A protein surface that mixes charged side chains with greasy ones poses an awkward chemical problem: a binder must cover the nonpolar parts without stripping water from polar groups and leaving them unpartnered. The site here, on a carboxymuconolactone decarboxylase-like domain-containing protein, was such a surface, mostly helical, with glutamates and histidines lying among hydrophobic residues. The binder was a nanobody of 113 residues. Every structure and binding outcome below was computed, and nothing was measured.

Target sequence: MRPKSLNRPSIRSEHMARTPTVTRDRIPEKYREAFDHEVAISKNAMENGPGSVMINSPEMRKRANHLVFYFREESELPQNIQEMVMIMTARAKDCQYIWFAHAARARKEGISDAFVDALRDKKPLPKLQGAEQIVVDYATELFGTNRVSDATFKTAIDHFGALLLTELTTMMGYYSMLALNVNAFEVDVPTGGEAPLLV

Starting nanobody: DVQLVESGGGLVQPGGSLRLSCAASESITDKNVLAWYRQGPGEQRELVAVILPGDRTNYADSVKGRFTISRDNAKNMVYLLMSNLRPEDTAVYYCNRLYGDPWGQGTQVTVSS

This is the structural model for those sequences.
């Protein structure tokens, strides 16, 4: 019988990610240039997070990172909206890593503590204002039902326009992809900082 | 697209130092991730240094401890200070946003005894 824990096991010496840490010599030669590129970007590329799984396929990881850096550097989605999408995705996918990485950033970008706490604890969500509430309604329906009602879609498209709503929706998908990798490969979540999701 | 123009290359003896500069045609901000790459004769372009938000930096193992990337967002400049240069550092050096296109002309660094 496995030891009980609140979220993920905290017994580090007994739990490891499901695949070994990737090393250069285990990467097929045709992908080593992409591997070297991605490792040089971040000292943690092989050690934690969804990137530590995705580096098993270095060219795919490189292309995925190209997309996320579009959101970081070029997208006109406001930062508070991006953080809202990320924490809503973390909640929807029960992804402790994305929650760890983004809940505190969401607070810093002005998303209310009451909302973040309620989202973490699966409690009724307090009402937000403006674009934040539009994202909550949109994401709740899309993650919950795989569809968006006419009224919710109209409100979202009227506010964001096709360009930004497409980027917002794509970001939900992108972070869902990251969550699947972390969850399936059981990548460890760093300790310290934001309290974990109630799952 | 953002244009990035490299300068400051030249001929230097082994053990020498050189500072490369990169001028951006558009404003750069703390959100931008900026990098230096190099391409030696007959080689593929490789990332050598990156500067991330909050001025966090990472380096390729081959240059770690010898190269320093920095930026001045007010002047739209990125720099690469290269110290303890070796013949294997000989390359055309390029500045770009991480995953950026297009590439500039680069600046040649030649380390020769």
């Amino acid at each position: 019988m496995r030891p009980k824990s609140l979220n993920r096991p905290s017994i580090r010496s007994e739990h490891m990610a499901r695949t070994p840490t990737v090393t250069r010599d285990r990467i097929p030669e045709k992908y080593r240039e992409a591997f070297d590129h991605e490792v040089a970007i971040s000292k943690n590329a092989m050690e934690n997070g969804p990137g530590s799984v995705m580096i098993n396929s270095p060219e795919m990881r490189k292309r995925a990172n190209h997309l996320v850096f579009y959101f970081r550097e070029e997208s006109e989605l406001p930062q508070n909206i991006q953080e809202m999408v990320m924490i809503m995705t973390a909640r929807a996918k029960d992804c402790q890593y994305i929650w760890f990485a983004h809940a505190a950033r969401a607070r810093k970008e002005g998303i209310s503590d009451a909302f973040v706490d309620a989202l973490r604890d699966k409690k009724p969500l307090p009402k937000l204002q403006g674009a934040e509430q539009i994202v909550v309604d949109y994401a709740t329906e899309l993650f919950g039902t795989n569809r968006v009602s006419d009224a919710t879609f109209k409100t979202a498209i009227d506010h964001f326009g096709a360009l930004l709503l497409t980027e917002l929706t794509t970001m939900m998908g992108y972070y869902s992809m990251l969550a699947l990798n972390v969850n399936a490969f059981e990548v460890d979540v760093p300790t310290g900082g934001e309290a974990p999701l109630l799952v | 697209d953002v244009q990035l123009v490299e300068s400051g290359g030249g001929l230097v003896q082994p053990g020498g130092s050189l500072r490369l500069s990169c001028a951006a045609s558009e404003s750069i901000t703390d959100k931008n991730v900026l990098a230096w790459y190099r391409q030696g004769p007959g080689e593929q372009r490789e990332l050598v240094a990156v500067i991330l938000p909050g001025d966090r930096t990472n380096y390729a193992d081959s240059v770690k401890g010898r190269f320093t990337i920095s930026r001045d967002n007010a002047k739209n400049m990125v720099y690469l200070l290269m110290s303890n240069l070796r013949p294997e550092d000989t390359a055309v050096y390029y500045c770009n946003r991480l995953y950026g296109d297009p590439w500039g002309q680069g600046t040649q660094v030649t380390v020769s005894s």

Residues are numbered sequentially along each chain, not by an antibody convention. In the starting model, the nanobody's CDR3 placed Y99 among target residues H37, E38, I41, K62, N65, H66 and F69. Its neighbor L98 lay against the target's I41 and F69, and R97 formed a salt bridge with the target's E74. CDR1, CDR2 and the framework supplied further contacts. Each trial made a change to the running best and was judged against it.

In trial 1, introducing Y99F in CDR3 brought a verdict of greatly impaired predicted binding. The tyrosine had hydrogen-bonded through its side chain to the target's E38 and N65, and through its backbone to H66. Phenylalanine kept the ring but lacked the hydroxyl, and the complex could no longer be modelled with confidence. The starting design seemed to rely on that hydroxyl, though there were no dependable new contacts to confirm it.

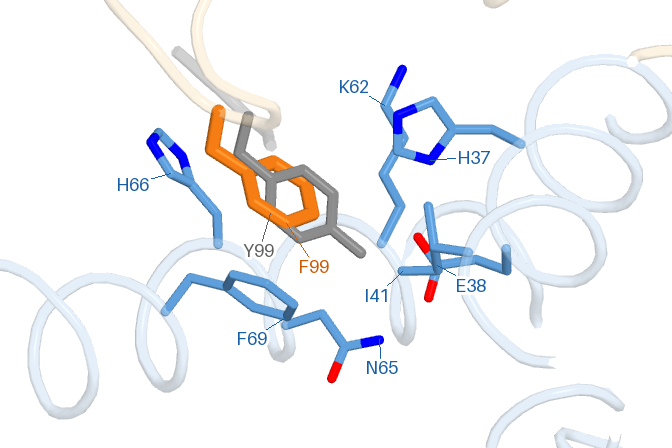
Y99F beside target residues including E38, N65 and H66, with the old side chain gray, the new one orange and the target's residues blue. Each close-up shows one of several predicted models, with close polar atoms joined by dashes; a bond that most other predictions lack is treated as absent in the text.

In trial 2, Y59F rendered the binder neither more nor less potent in the prediction. This CDR2 residue only grazed the target's A40, with or without its hydroxyl, which probably had little to do there. The hydrogen bond from binder Y99 to target N65 disappeared at no evident cost.

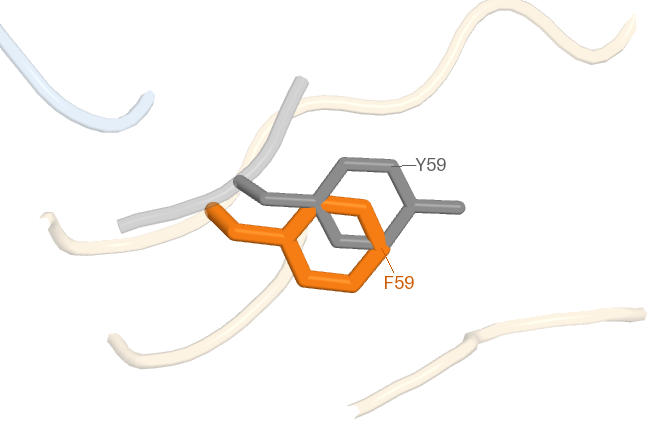
Y59F, with no target residue near enough to be drawn.

The Y99N substitution of trial 3 sharply reduced predicted affinity. Asparagine could make hydrogen bonds, but it was too short to stand in for tyrosine and had no ring to lay against the target's H37, H66 and F69. No reliable bound arrangement emerged, suggesting that polarity alone was not enough here.

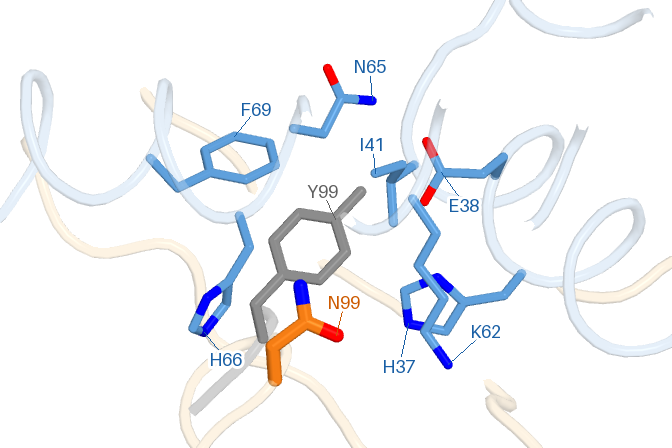
Y99N with surrounding target residues, including H37, E38, H66 and F69.

Looking at N32S in trial 4, the computed binding verdict was neutral. Asparagine at this CDR1 position had only brushed the target's E73, and the smaller serine did the same. Exchanging one short polar group for another apparently mattered little, even though the bond from binder Y99 to target N65 again dropped out.

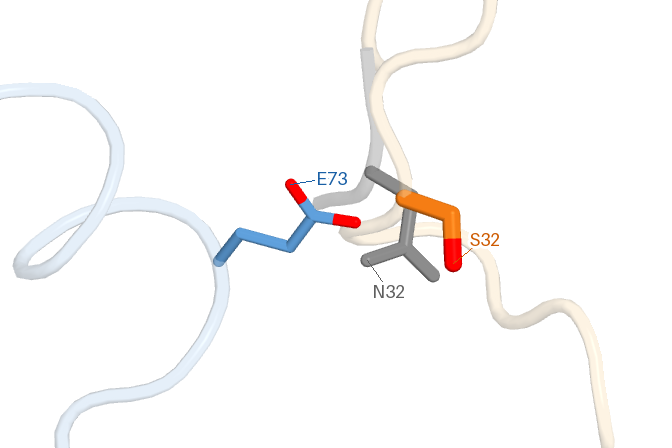
N32S near the target's E73.

As for the N32K variant of trial 5, it was predicted to bind about the same. A lysine beside the target's E73 and E74 offered complementary charge, yet it made only glancing contact with them and formed no salt bridge. A flexible, exposed amine may have been just as well satisfied by water. Binder Y99 lost its bond to target N65 here too.

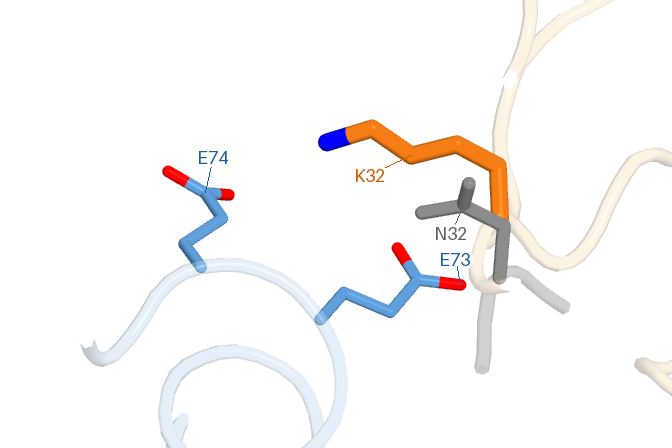
N32K near the target's E73 and E74.

When V33T was introduced in trial 6, the verdict was a large improvement in predicted binding. The CDR1 valine had rested against the target's F69 while its backbone hydrogen-bonded to E73. Threonine kept both interactions and added a side-chain hydrogen bond to E73. It has nearly the shape of valine, with a hydroxyl replacing a methyl, so it probably gave the carboxylate a partner without disturbing the fit. Binder Y99 lost its contact with target K62 and its bond to N65, but the gain prevailed, and V33T was carried forward in the new running best.

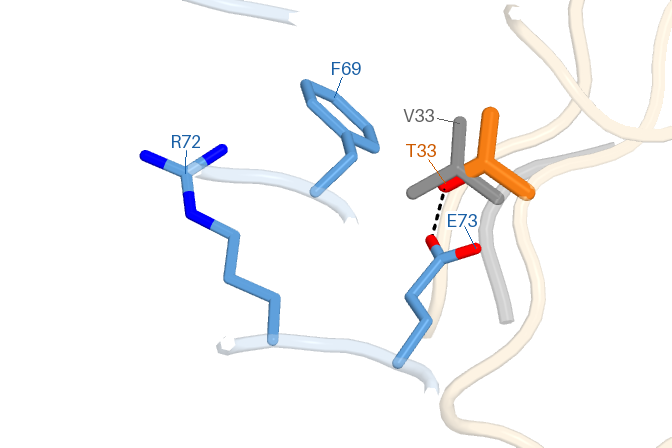
V33T with the target's F69, R72 and E73.

In trial 7, Y99F, now made alongside T33, left the binder's predicted potency about where it was. Phenylalanine preserved the contacts with the target's H37, N65, H66 and F69, while the hydrogen bonds to E38 and H66 were lost. The same change had been very damaging in trial 1. Plausibly, the extra anchoring from binder T33 made the hydroxyl dispensable, a reminder that the cost of a change depends on the rest of the interface. The running best kept its tyrosine.

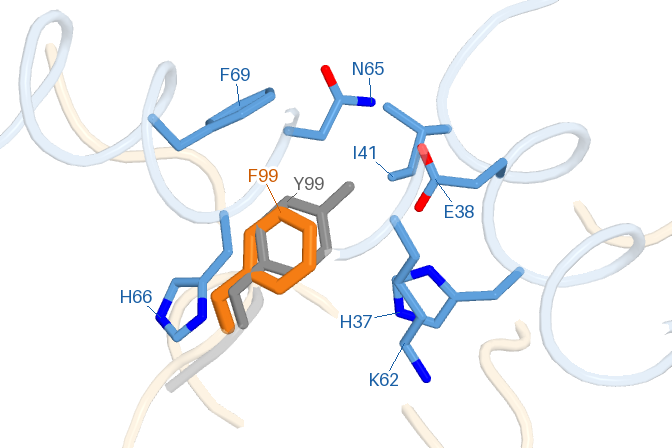
Y99F in the T33 design, with target residues including H37, E38, N65, H66 and F69.

The Y99R substitution in trial 8 greatly lowered predicted affinity. Arginine might in principle have paired with the target's E38, as the tyrosine had, but the model yielded no trustworthy placement of the binder. A long, flexible cation was presumably a poor substitute for a rigid ring between the target's histidines and F69.

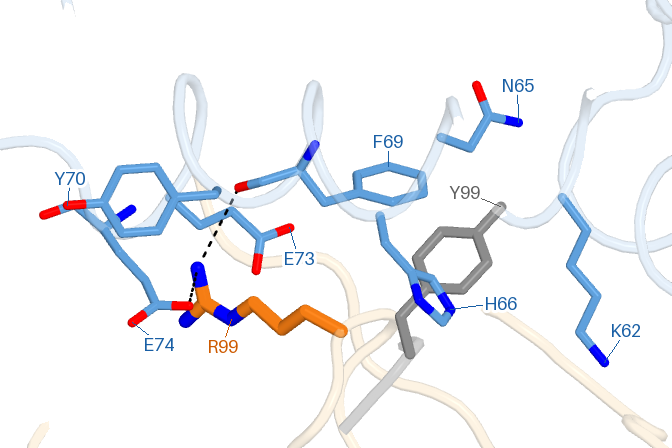
Y99R with target residues including K62, H66, F69, E73 and E74.

For Y99E in trial 9, the computed verdict was strongly unfavorable. Glutamate formed a salt bridge with the target's K62 but gave up the tyrosine's contacts with H37, E38, N65, H66 and F69. Binder L47 also came away from target A40, and binder N58 from target I41. An ion pair apparently could not repay the loss of a broad aromatic contact.

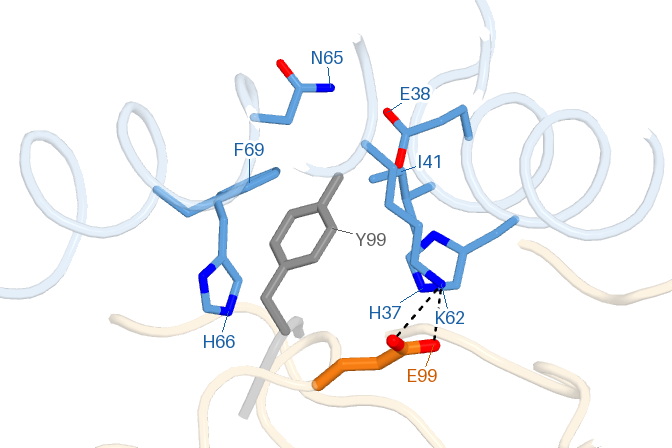
Y99E with target residues including H37, E38, K62 and F69.

With the L98Y variant in trial 10, the story was one of much weaker predicted binding. The CDR3 leucine had spanned the target's I41 and F69. Tyrosine kept I41 and gained contact and hydrogen bonds with H37, but left F69. The binder's L52 and Y99 picked up contacts, while its L47 lost target H37 and A40, and its N58 lost target I41. The larger ring seemed to shift the binder's seating, at a price the new bonds did not cover.

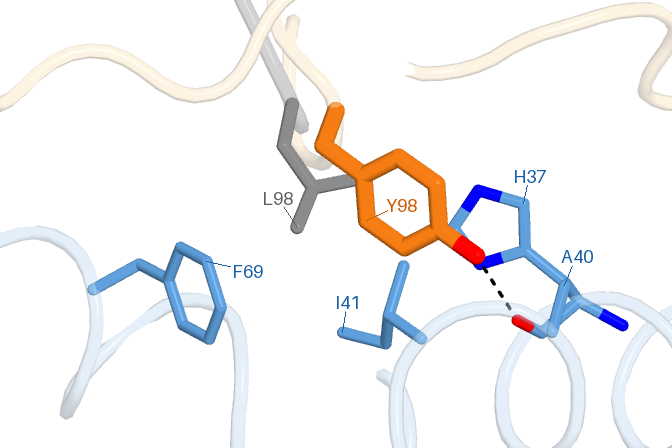
L98Y with the target's H37, A40, I41 and F69.

Introducing L98M in trial 11 led to a severe impairment of predicted binding. Methionine still touched the target's I41 and F69, so its own contacts did not explain the result. Around target I41, however, binder V50 and N58 lost their hold while binder Y99 gained one. Together with trial 10, this suggested that leucine's compact, branched shape helped the neighboring residues settle against the target.

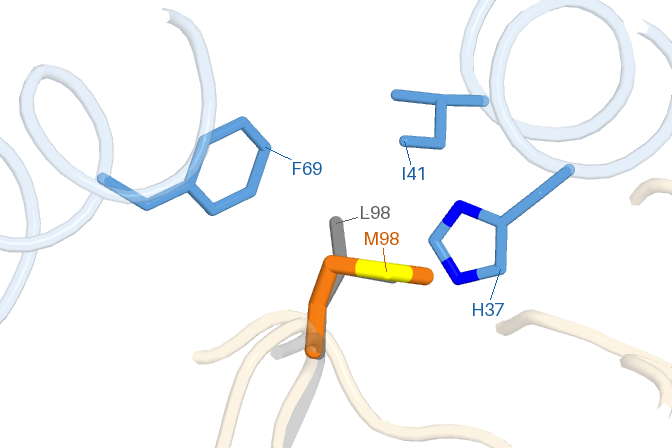
L98M with the target's H37, I41 and F69.

In trial 12, N32Y rendered the binder more potent in the prediction. Where asparagine had merely skimmed the target's E73, tyrosine lay against both E73 and E74. Glutamates have nonpolar stems as well as charged tips, and a broad ring could probably cover them as serine and lysine had not, although those were tried before V33T. Elsewhere, binder N58 gained contact with target S42 and K43, and binder Y99 recovered its bond to target N65. N32Y was carried forward into the running best.

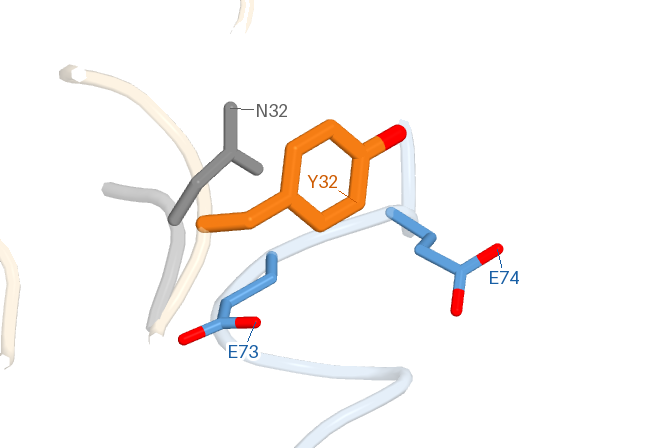
N32Y with the target's E73 and E74.

The T57V substitution in trial 13 was essentially neutral for predicted affinity. This CDR2 threonine had been in marginal contact with the target's K43, and valine made no consistent contact at all. Trading a hydroxyl for a methyl probably meant little this far toward the edge, and the running best stayed as it was.

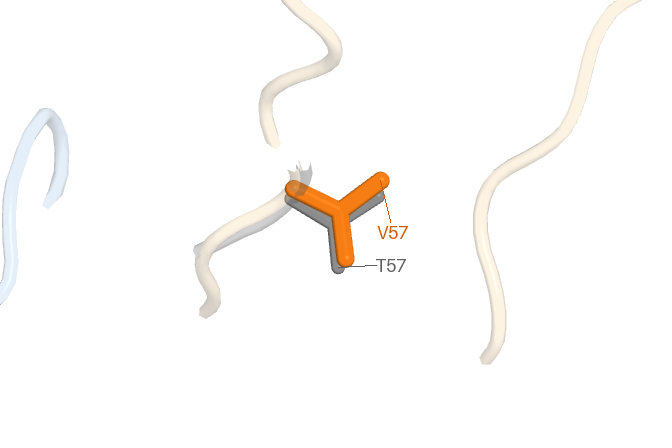
T57V, with no target residue within drawing range.

Turning to T33I in trial 14, the computed verdict was heavily unfavorable. Isoleucine kept the contact with the target's F69 and the backbone bond to E73, but could not make the side-chain hydrogen bond. Binder N58 also lost its close fit to target I41, S42 and K43, though it gained a bond to the I41 backbone. With both valine and isoleucine faring far worse than threonine, the hydroxyl was the likeliest source of the advantage.

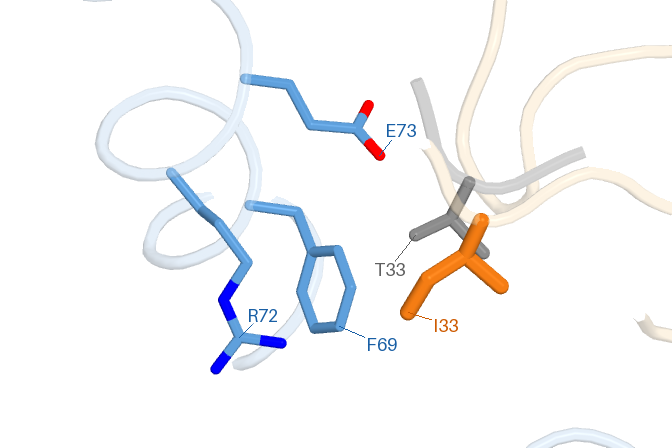
T33I with the target's F69, R72 and E73.

As for the N58I variant of trial 15, it was expected to bind far worse. The CDR2 asparagine had hydrogen-bonded to the backbone of target V39 and A40 and nestled along A40 through K43, where the helix gave way to a loop. Isoleucine retained only I41. The binder's Y32, L47 and V50 also lost contact with target E73, A40 and I41, respectively. Exposed backbone needs polar partners, which likely explained why a hydrocarbon served so poorly.

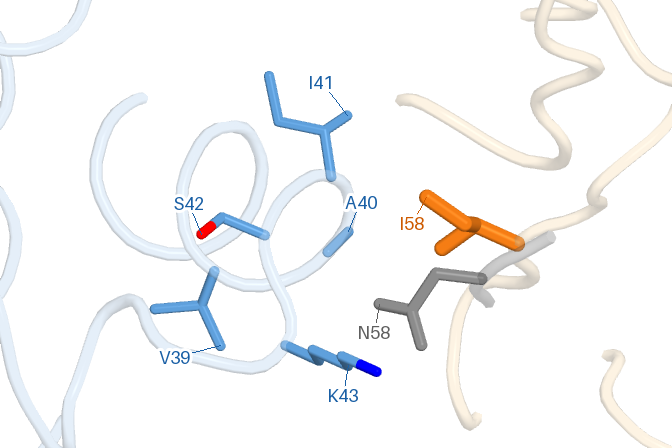
N58I with the target's V39, A40, I41, S42 and K43.

The best design overall was N32Y+V33T. Its interface was modelled with confidence, and it was predicted to bind far better than the starting nanobody.

Final nanobody: DVQLVESGGGLVQPGGSLRLSCAASESITDKYTLAWYRQGPGEQRELVAVILPGDRTNYADSVKGRFTISRDNAKNMVYLLMSNLRPEDTAVYYCNRLYGDPWGQGTQVTVSS

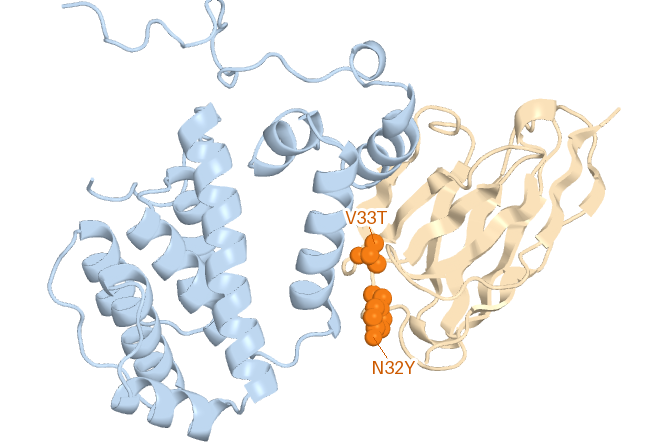
The final complex, with the target pale blue, the binder pale orange and the side chains changed in N32Y+V33T as orange spheres.

The predictions favored a binder that met the target's F69, E73 and E74 with a small hydroxyl-bearing side chain at position 33 and a broad ring at 32. They favored leucine at binder position 98, spanning target I41 and F69, and an aromatic ring at 99 against target H37, N65, H66 and F69. Tyrosine was the safer ring, since phenylalanine was tolerated only with T33 present. At binder position 58, they favored asparagine, whose amide could bond to the target's backbone. The binder's R97 salt bridge to target E74 and its framework contacts with target E33, H37 and A40 were present in the final model but never varied, while binder positions 57 and 59 tolerated the conservative changes tried.

The things to avoid, by these predictions, were purely nonpolar side chains at binder positions 33 and 58, a bulkier or more flexible replacement at 98, and short polar or charged residues at 99. New salt bridges and hydrogen bonds did not pay when they came at the expense of the surrounding fit.